# Interface edits in a minibinder against a RelE/ParE family toxin

The target is a type II toxin-antitoxin system RelE/ParE family toxin from Pseudobutyrivibrio.

Target sequence: MKIKYSPDAVDKLKDIKTVYGCKTYQKIRSSIQELSVMPKKGALVEDYIGIPNPYRCLHILKHYIFYRIDKNKKLIYITEVFNEREDFLNAMFGVNLRTQESVEYWGD

Starting minibinder: QSMRGTFRALQKLMKKVKTPEERREFYEQVRRVFREMVRRFLEGDDSDDDDGLVLFFYIFLIYQLIKQLKRQIQ

Here is the predicted structure of the unmutated complex.
Amino acid sequence: MKIKYSPDAVDKLKDIKTVYGCKTYQKIRSSIQELSVMPKKGALVEDYIGIPNPYRCLHILKHYIFYRIDKNKKLIYITEVFNEREDFLNAMFGVNLRTQESVEYWGD
Amino acid sequence: QSMRGTFRALQKLMKKVKTPEERREFYEQVRRVFREMVRRFLEGDDSDDDDGLVLFFYIFLIYQLIKQLKRQIQ
């Protein structure tokens, strides 16, 4: 199956390469590429929350990779990549998670 | 009170939204729910690993809904 990345996922992978180095980047890329052969490797998000949704989540090297499978297009779409402990909510909102600014930014 | 109940209520409201003004109002409501869930995540104790991950999964889903609604408004 072919793998496509969202713009946000691409940006996060570039950050990972810069911050954590090439070895970490390559391991995460390799784990994502394995989905082309093993698309159901990631856990179903629905199983954890009981709400129907198309997403799966792969956990590797302290990162969460959210993706979905489009069987009709033979495509795996990498939706988001988040670091487990770092400013992953900042990456989602583009702001510091420990300030009121994130709340005010979304409250326009 | 529950995250599951909150998310299901949003799903029901989404099906009732028909006008552009109603869609904008719903978008603002979803953003308020998102703000609350993020606040709980940041203030929460992460010693109970399943609760933290479940909340994170809900935050992820709400974030996808926000992105979808933003595209529809624009």

All structures and effects on binding are computed rather than measured.

## Binder helices 2 and 3

The first variant combines R31M and F60W. Binder Arg31 only grazes target Trp106, while Phe60 rests against target Tyr55, Phe66, Thr79 and Glu80. This binder is predicted to bind far less avidly than the starting design, which remains the incumbent. Met31 finds no lasting partner, and Trp60 reaches target Phe82 and hydrogen-bonds to Glu80. The pose shifts, perhaps because the indole is too bulky.

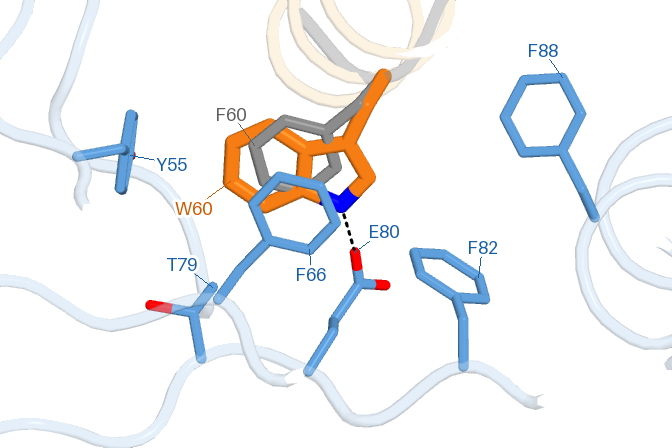
F60W near target Tyr55, Phe66 and Glu80, with the old binder overlaid on the new pose (old side chain gray, new orange, target blue). Here and below, any dashes link polar atoms that lie close in one sampled model; some don't hold up in repeat predictions, and the text doesn't count them.

F34V and L53I alter residues touching target Met92 and the Tyr48/Tyr64 pair, respectively. We'd expect stronger binding than the incumbent's, and both edits carry forward. Val34 meets target Phe93, Ile53 keeps both tyrosines, and the shifted binder also engages target Leu89. Better nonpolar packing may be responsible.

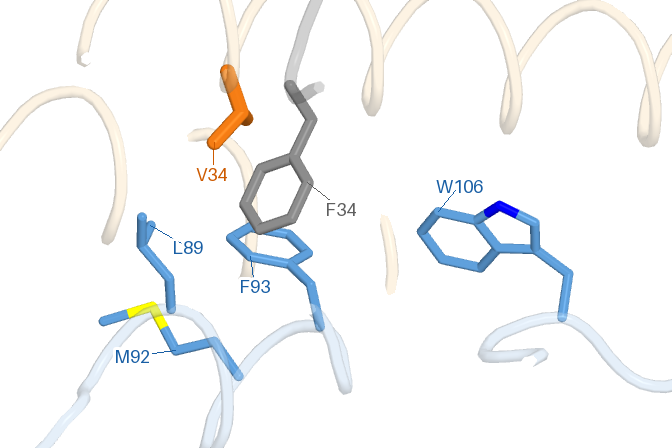
F34V beside target Leu89, Met92 and Phe93.

E28D changes a residue with no persistent target contact, and V30Y one that skims target Phe93. The predicted effect is strongly detrimental. Asp28 stays unengaged and Tyr30 hydrogen-bonds to target Asn96, so the contacts do not explain the loss.

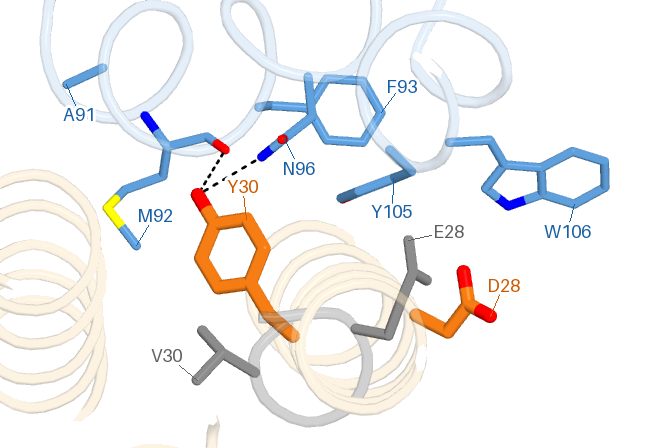
V30Y and E28D, with target Phe93, Asn96 and Trp106.

F56I and F60L remove two rings: binder Phe56 contacts target Tyr64, Phe66, Phe82, Phe88 and Met92, and binder Phe60 contacts target Tyr55, Phe66 and Glu80. The variant is expected to bind less avidly than the incumbent. Most partners persist in a shifted pose, but smaller aliphatic side chains probably fill this aromatic surface less well.

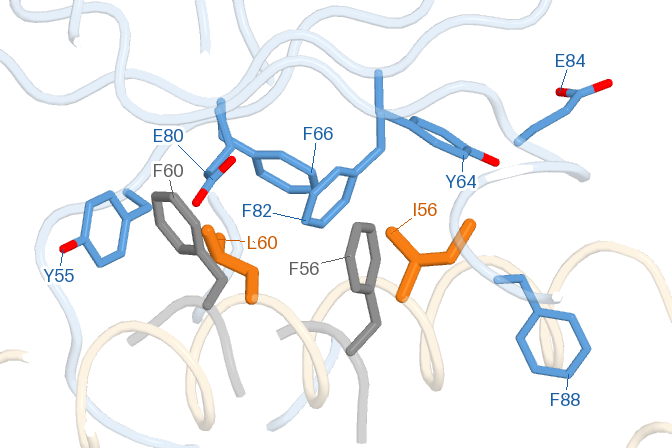
F56I and F60L among target Tyr55, Tyr64, Phe66 and Phe82.

I53R and Y63K add positive charges. Binder Ile53 lies against target Tyr48 and Tyr64, and binder Tyr63 against target Glu80, Met92 and Phe93. We'd expect stronger binding, making this the new incumbent. Arg53 keeps both tyrosines and hydrogen-bonds to Tyr48. As the pose shifts, Lys63 lies along target Phe82, Tyr105 and Trp106 and hydrogen-bonds to the Tyr105 backbone. Both sites may suit a long side chain with a polar tip.

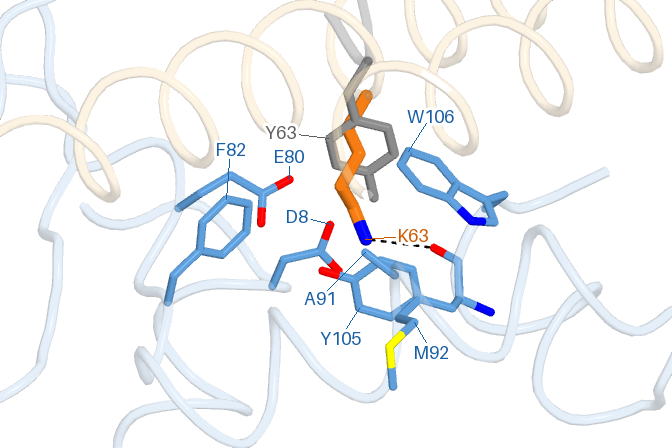
Y63K near target Phe82, Tyr105 and Trp106.

## The target's C-terminal segment and Ile49 patch

V38I enlarges a residue touching target Phe88 and Met92, while G44A alters a loop residue without a steady partner. The computed effect is about neutral, and neither edit is retained. Ile38 keeps the same partners and Ala44 gains none.

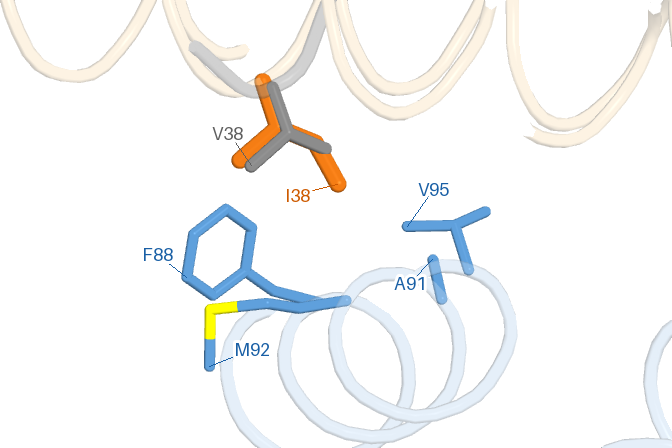
V38I beside target Phe88 and Met92.

L42A trims a leucine on target Phe88, and L61I reshapes one on target Ile49, Asn53 and Tyr55. This binder is predicted to bind far less avidly than the incumbent. Ala42 loses contact, Ile61 exchanges target Ile49 for Val45, and the binder moves. Lost packing at either site could be the cause.

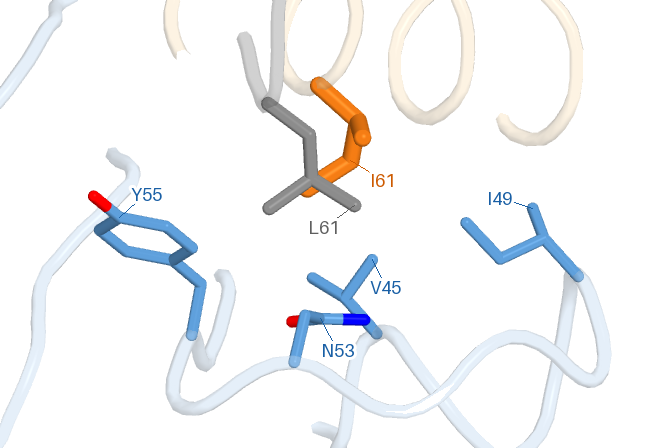
L61I among target Val45, Ile49, Asn53 and Tyr55.

Y27K and L42E replace residues touching target Asp108 and Phe88, respectively. We'd expect weaker binding than the incumbent's. Lys27 forms a salt bridge with target Asp108 and a hydrogen bond to the Trp106 backbone, while Glu42 pairs with target Arg98. These polar gains may not repay the lost hydrophobic contact with Phe88.

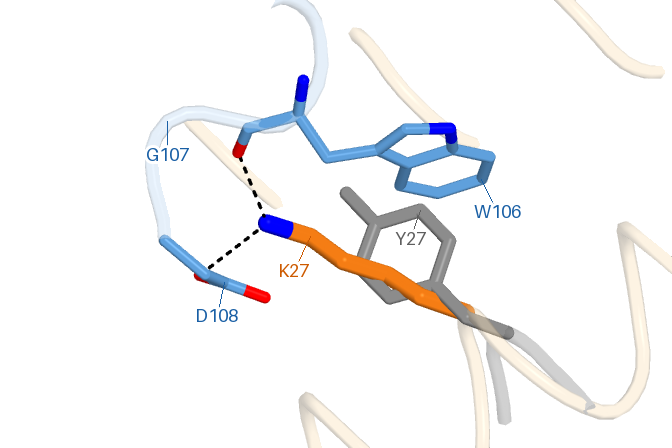
Y27K near target Trp106, Gly107 and Asp108.

F57L is paired with I66L. Binder Phe57 sits among target Val45, Tyr48, Ile49, Cys57 and Phe66, and binder Ile66 touches target Trp106. The modelled effect is strongly detrimental. In an altered pose, Leu57 loses target Cys57 and Leu66 moves to target Phe93 and Tyr105. Leucine may lack the reach needed at position 57, though either edit could be responsible.

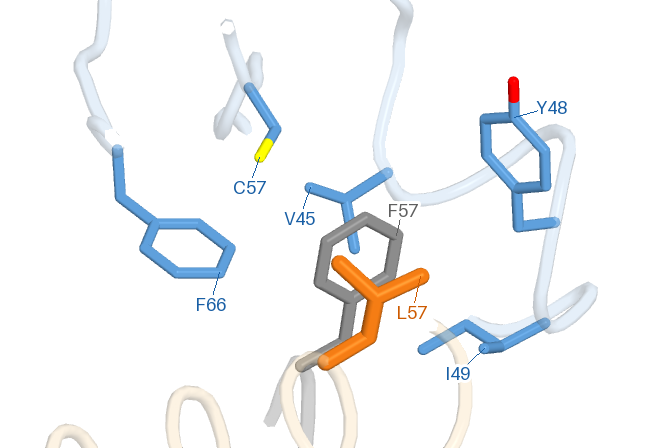
F57L among target Val45, Tyr48, Ile49, Cys57 and Phe66.

R35I removes an arginine that hydrogen-bonds to target Asn96 and the Val95 backbone, while I59V shortens a residue on target Phe82 and Ala91. The variant is expected to bind less avidly than the incumbent. Ile35 has no lasting partner, and Val59 turns to target Phe88 and Met92. The missing hydrogen bonds are a plausible cost.

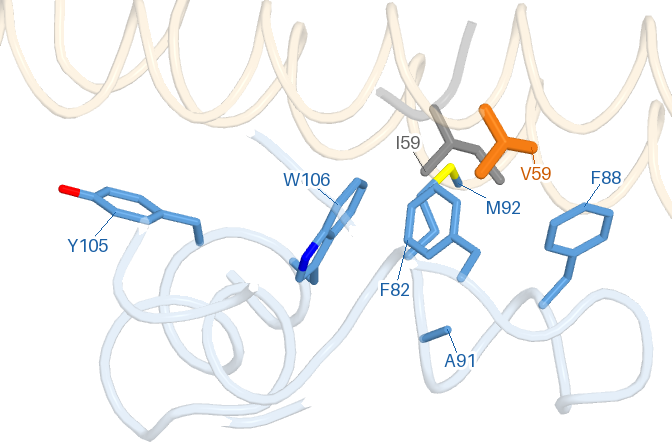
I59V near target Phe82, Phe88, Ala91 and Met92.

R31N replaces an arginine paired with target Asp108 but close to the like-charged Arg98, and F57V shrinks the residue spanning the target's Ile49 patch. We'd expect weaker binding than the incumbent's. Asn31 makes only glancing contacts, and Val57 loses target Tyr48 and Cys57, suggesting an underfilled site.

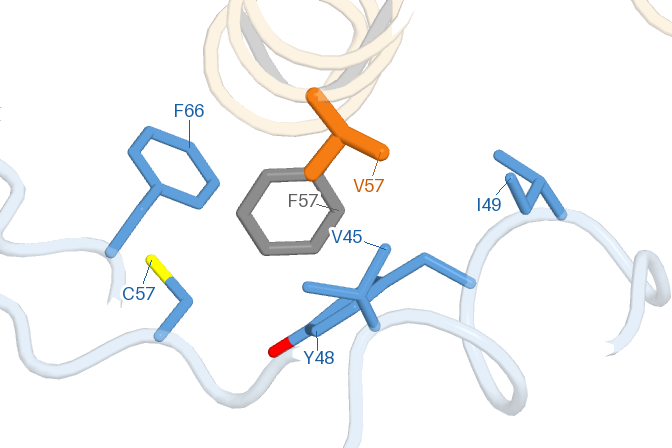
F57V with target Val45, Tyr48, Ile49, Cys57 and Phe66.

V38I returns alongside D50R and F57M. Binder Val38 touches target Phe88 and Met92, Asp50 touches target Tyr48, and Phe57 covers the Ile49 patch. The predicted effect is favorable, and all three edits enter the incumbent. Ile38 keeps its partners, Arg50 disengages, and Met57 retains all of phenylalanine's, including target Cys57. Flexible methionine may fit better, but its contribution is not isolated, even though V38I was earlier part of a neutral variant.

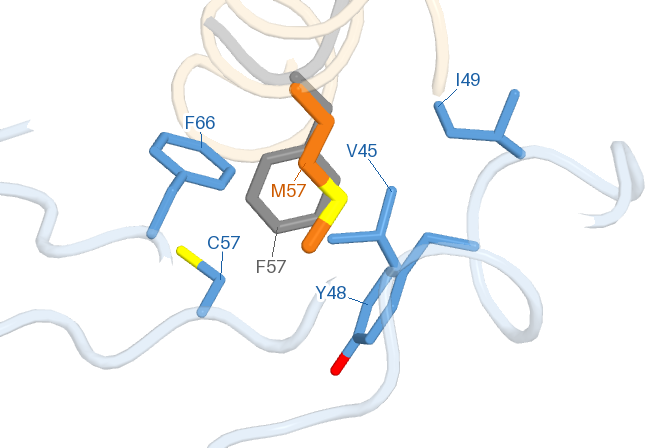
F57M among target Val45, Tyr48, Ile49, Cys57 and Phe66.

## The aromatic center

Y27V, L42K and F56I come together. Binder Tyr27 touches target Gly107 and Asp108, Leu42 touches target Phe88, and Phe56 nestles among target Tyr64, Phe66, Phe82, Glu84, Asp87 and Phe88. This binder is predicted to bind less avidly than the incumbent. The pose changes: Val27 moves to target Phe93, Lys42 disengages, and Ile56 loses target Phe82 and Asp87. Reduced packing against the target's rings is a likely contributor.

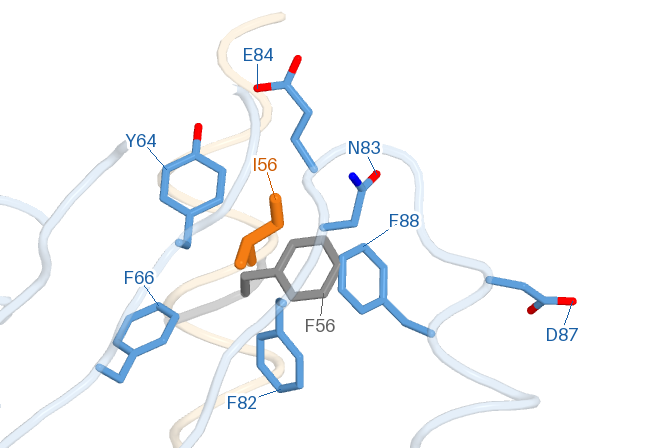
F56I among target Tyr64, Phe66, Phe82 and Phe88.

Y58F removes a hydroxyl from a residue on target Ile49, and F60Y adds one to the ring on target Tyr55, Phe66, Thr79, Glu80 and Phe82. We'd expect much weaker binding than the incumbent's. Phe58 switches to target Ile51, and Tyr60 hydrogen-bonds to target Thr79. As with tryptophan, that bond may not offset crowding or the burial of a polar group.

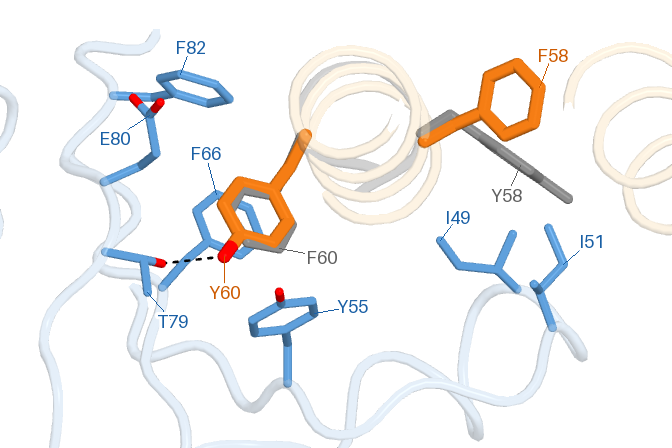
F60Y and Y58F with target Ile49, Ile51, Tyr55 and Thr79.

## The interface edges

V54L enlarges a residue that brushes target Tyr48 and Ile49, while I66L reshapes one on target Trp106. The computed effect is detrimental. Leu54 settles on target Tyr48 and Leu66 adds target Leu97, but binder Tyr27 loses target Gly107 and Asp108. The local gains may disturb the fit of the target's tail.

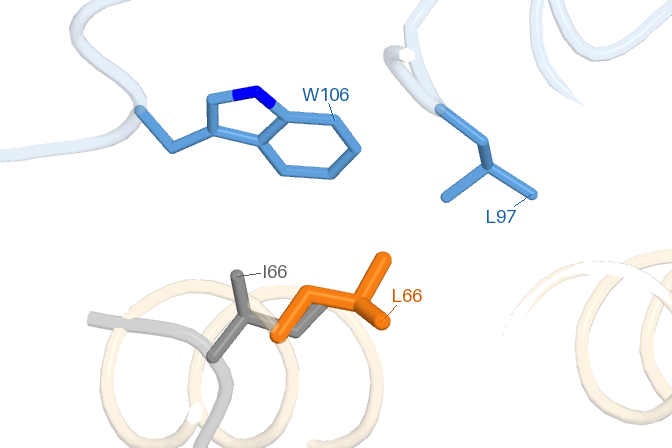
I66L beside target Leu97 and Trp106.

R4H changes a helix 1 residue that touches target Ile51 and hydrogen-bonds to the Ile49 backbone, and V34Y enlarges one against target Val95 and Trp106. The variant is expected to bind less avidly than the incumbent. His4 preserves both interactions, whereas Tyr34 trades its partners for target Ala91, suggesting that the ring displaces the tail.

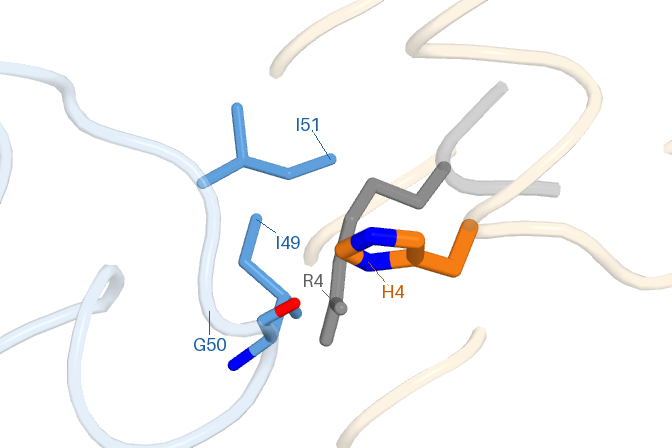
R4H near target Ile49, Gly50 and Ile51.

L55F and Q64H introduce rings at positions touching target Phe88 and Tyr55, respectively. We'd expect weaker binding than the incumbent's. Both keep their partners, so their own contacts offer no explanation, although binder Lys63 loses its hydrogen bond to the target's Tyr105 backbone.

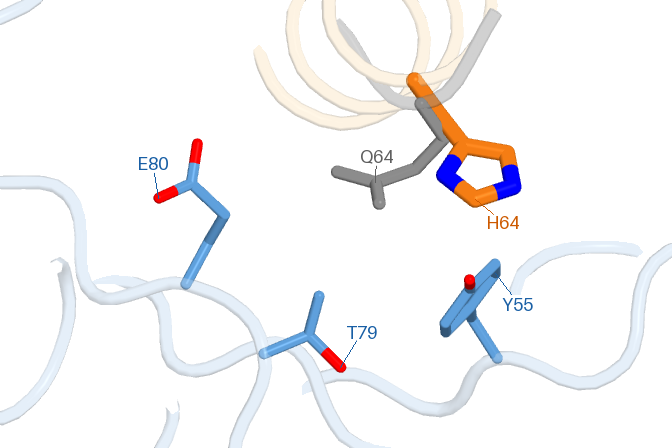
Q64H near target Tyr55, Thr79 and Glu80.

## The whole interface

The best design carries F34V, V38I, D50R, L53R (by way of isoleucine), F57M and Y63K. It has a confidently modelled interface and is predicted to bind far more strongly than the starting design.

Final sequence: QSMRGTFRALQKLMKKVKTPEERREFYEQVRRVVREMIRRFLEGDDSDDRDGRVLFMYIFLIKQLIKQLKRQIQ

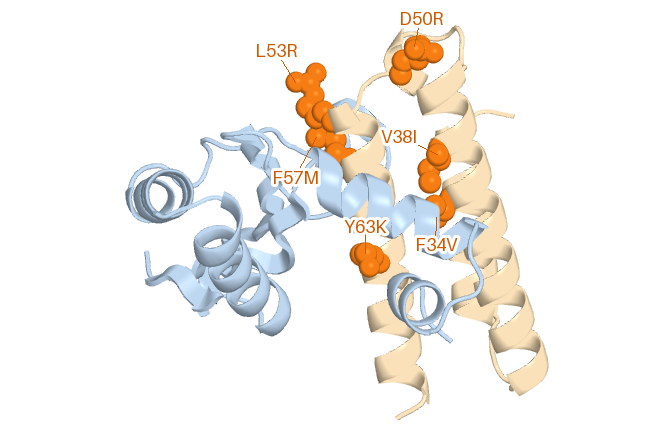
The final complex, with the target pale blue, the binder pale orange and side chains that differ from the start as orange spheres.

The predictions favor a hydrophobic face on binder helix 3: phenylalanine at 56 and 60 against the target's aromatic center, with Met57 and Leu61 on the Ile49 patch. Long, positively charged side chains flank it, with Arg53 on target Tyr48 and Tyr64, Lys63 on target Tyr105 and Trp106, and the unedited Lys67 pairing with target Asp8 and Glu80. On helix 2, they favor a small Val34 and a hydrogen-bonding Arg35 beside target Val95, and nonpolar Ile38 and Leu42 on target Phe88. Binder Ile66 supports target Trp106, and helix 1 covers target Ile51.

The predictions disfavor variants that replace binder Phe56, Phe60 or Ile66, put leucine or valine at 57, or shrink or charge Leu42. New hydrogen bonds and salt bridges do not reliably make up for lost packing. Because every variant combines edits, these single-position preferences remain inferences.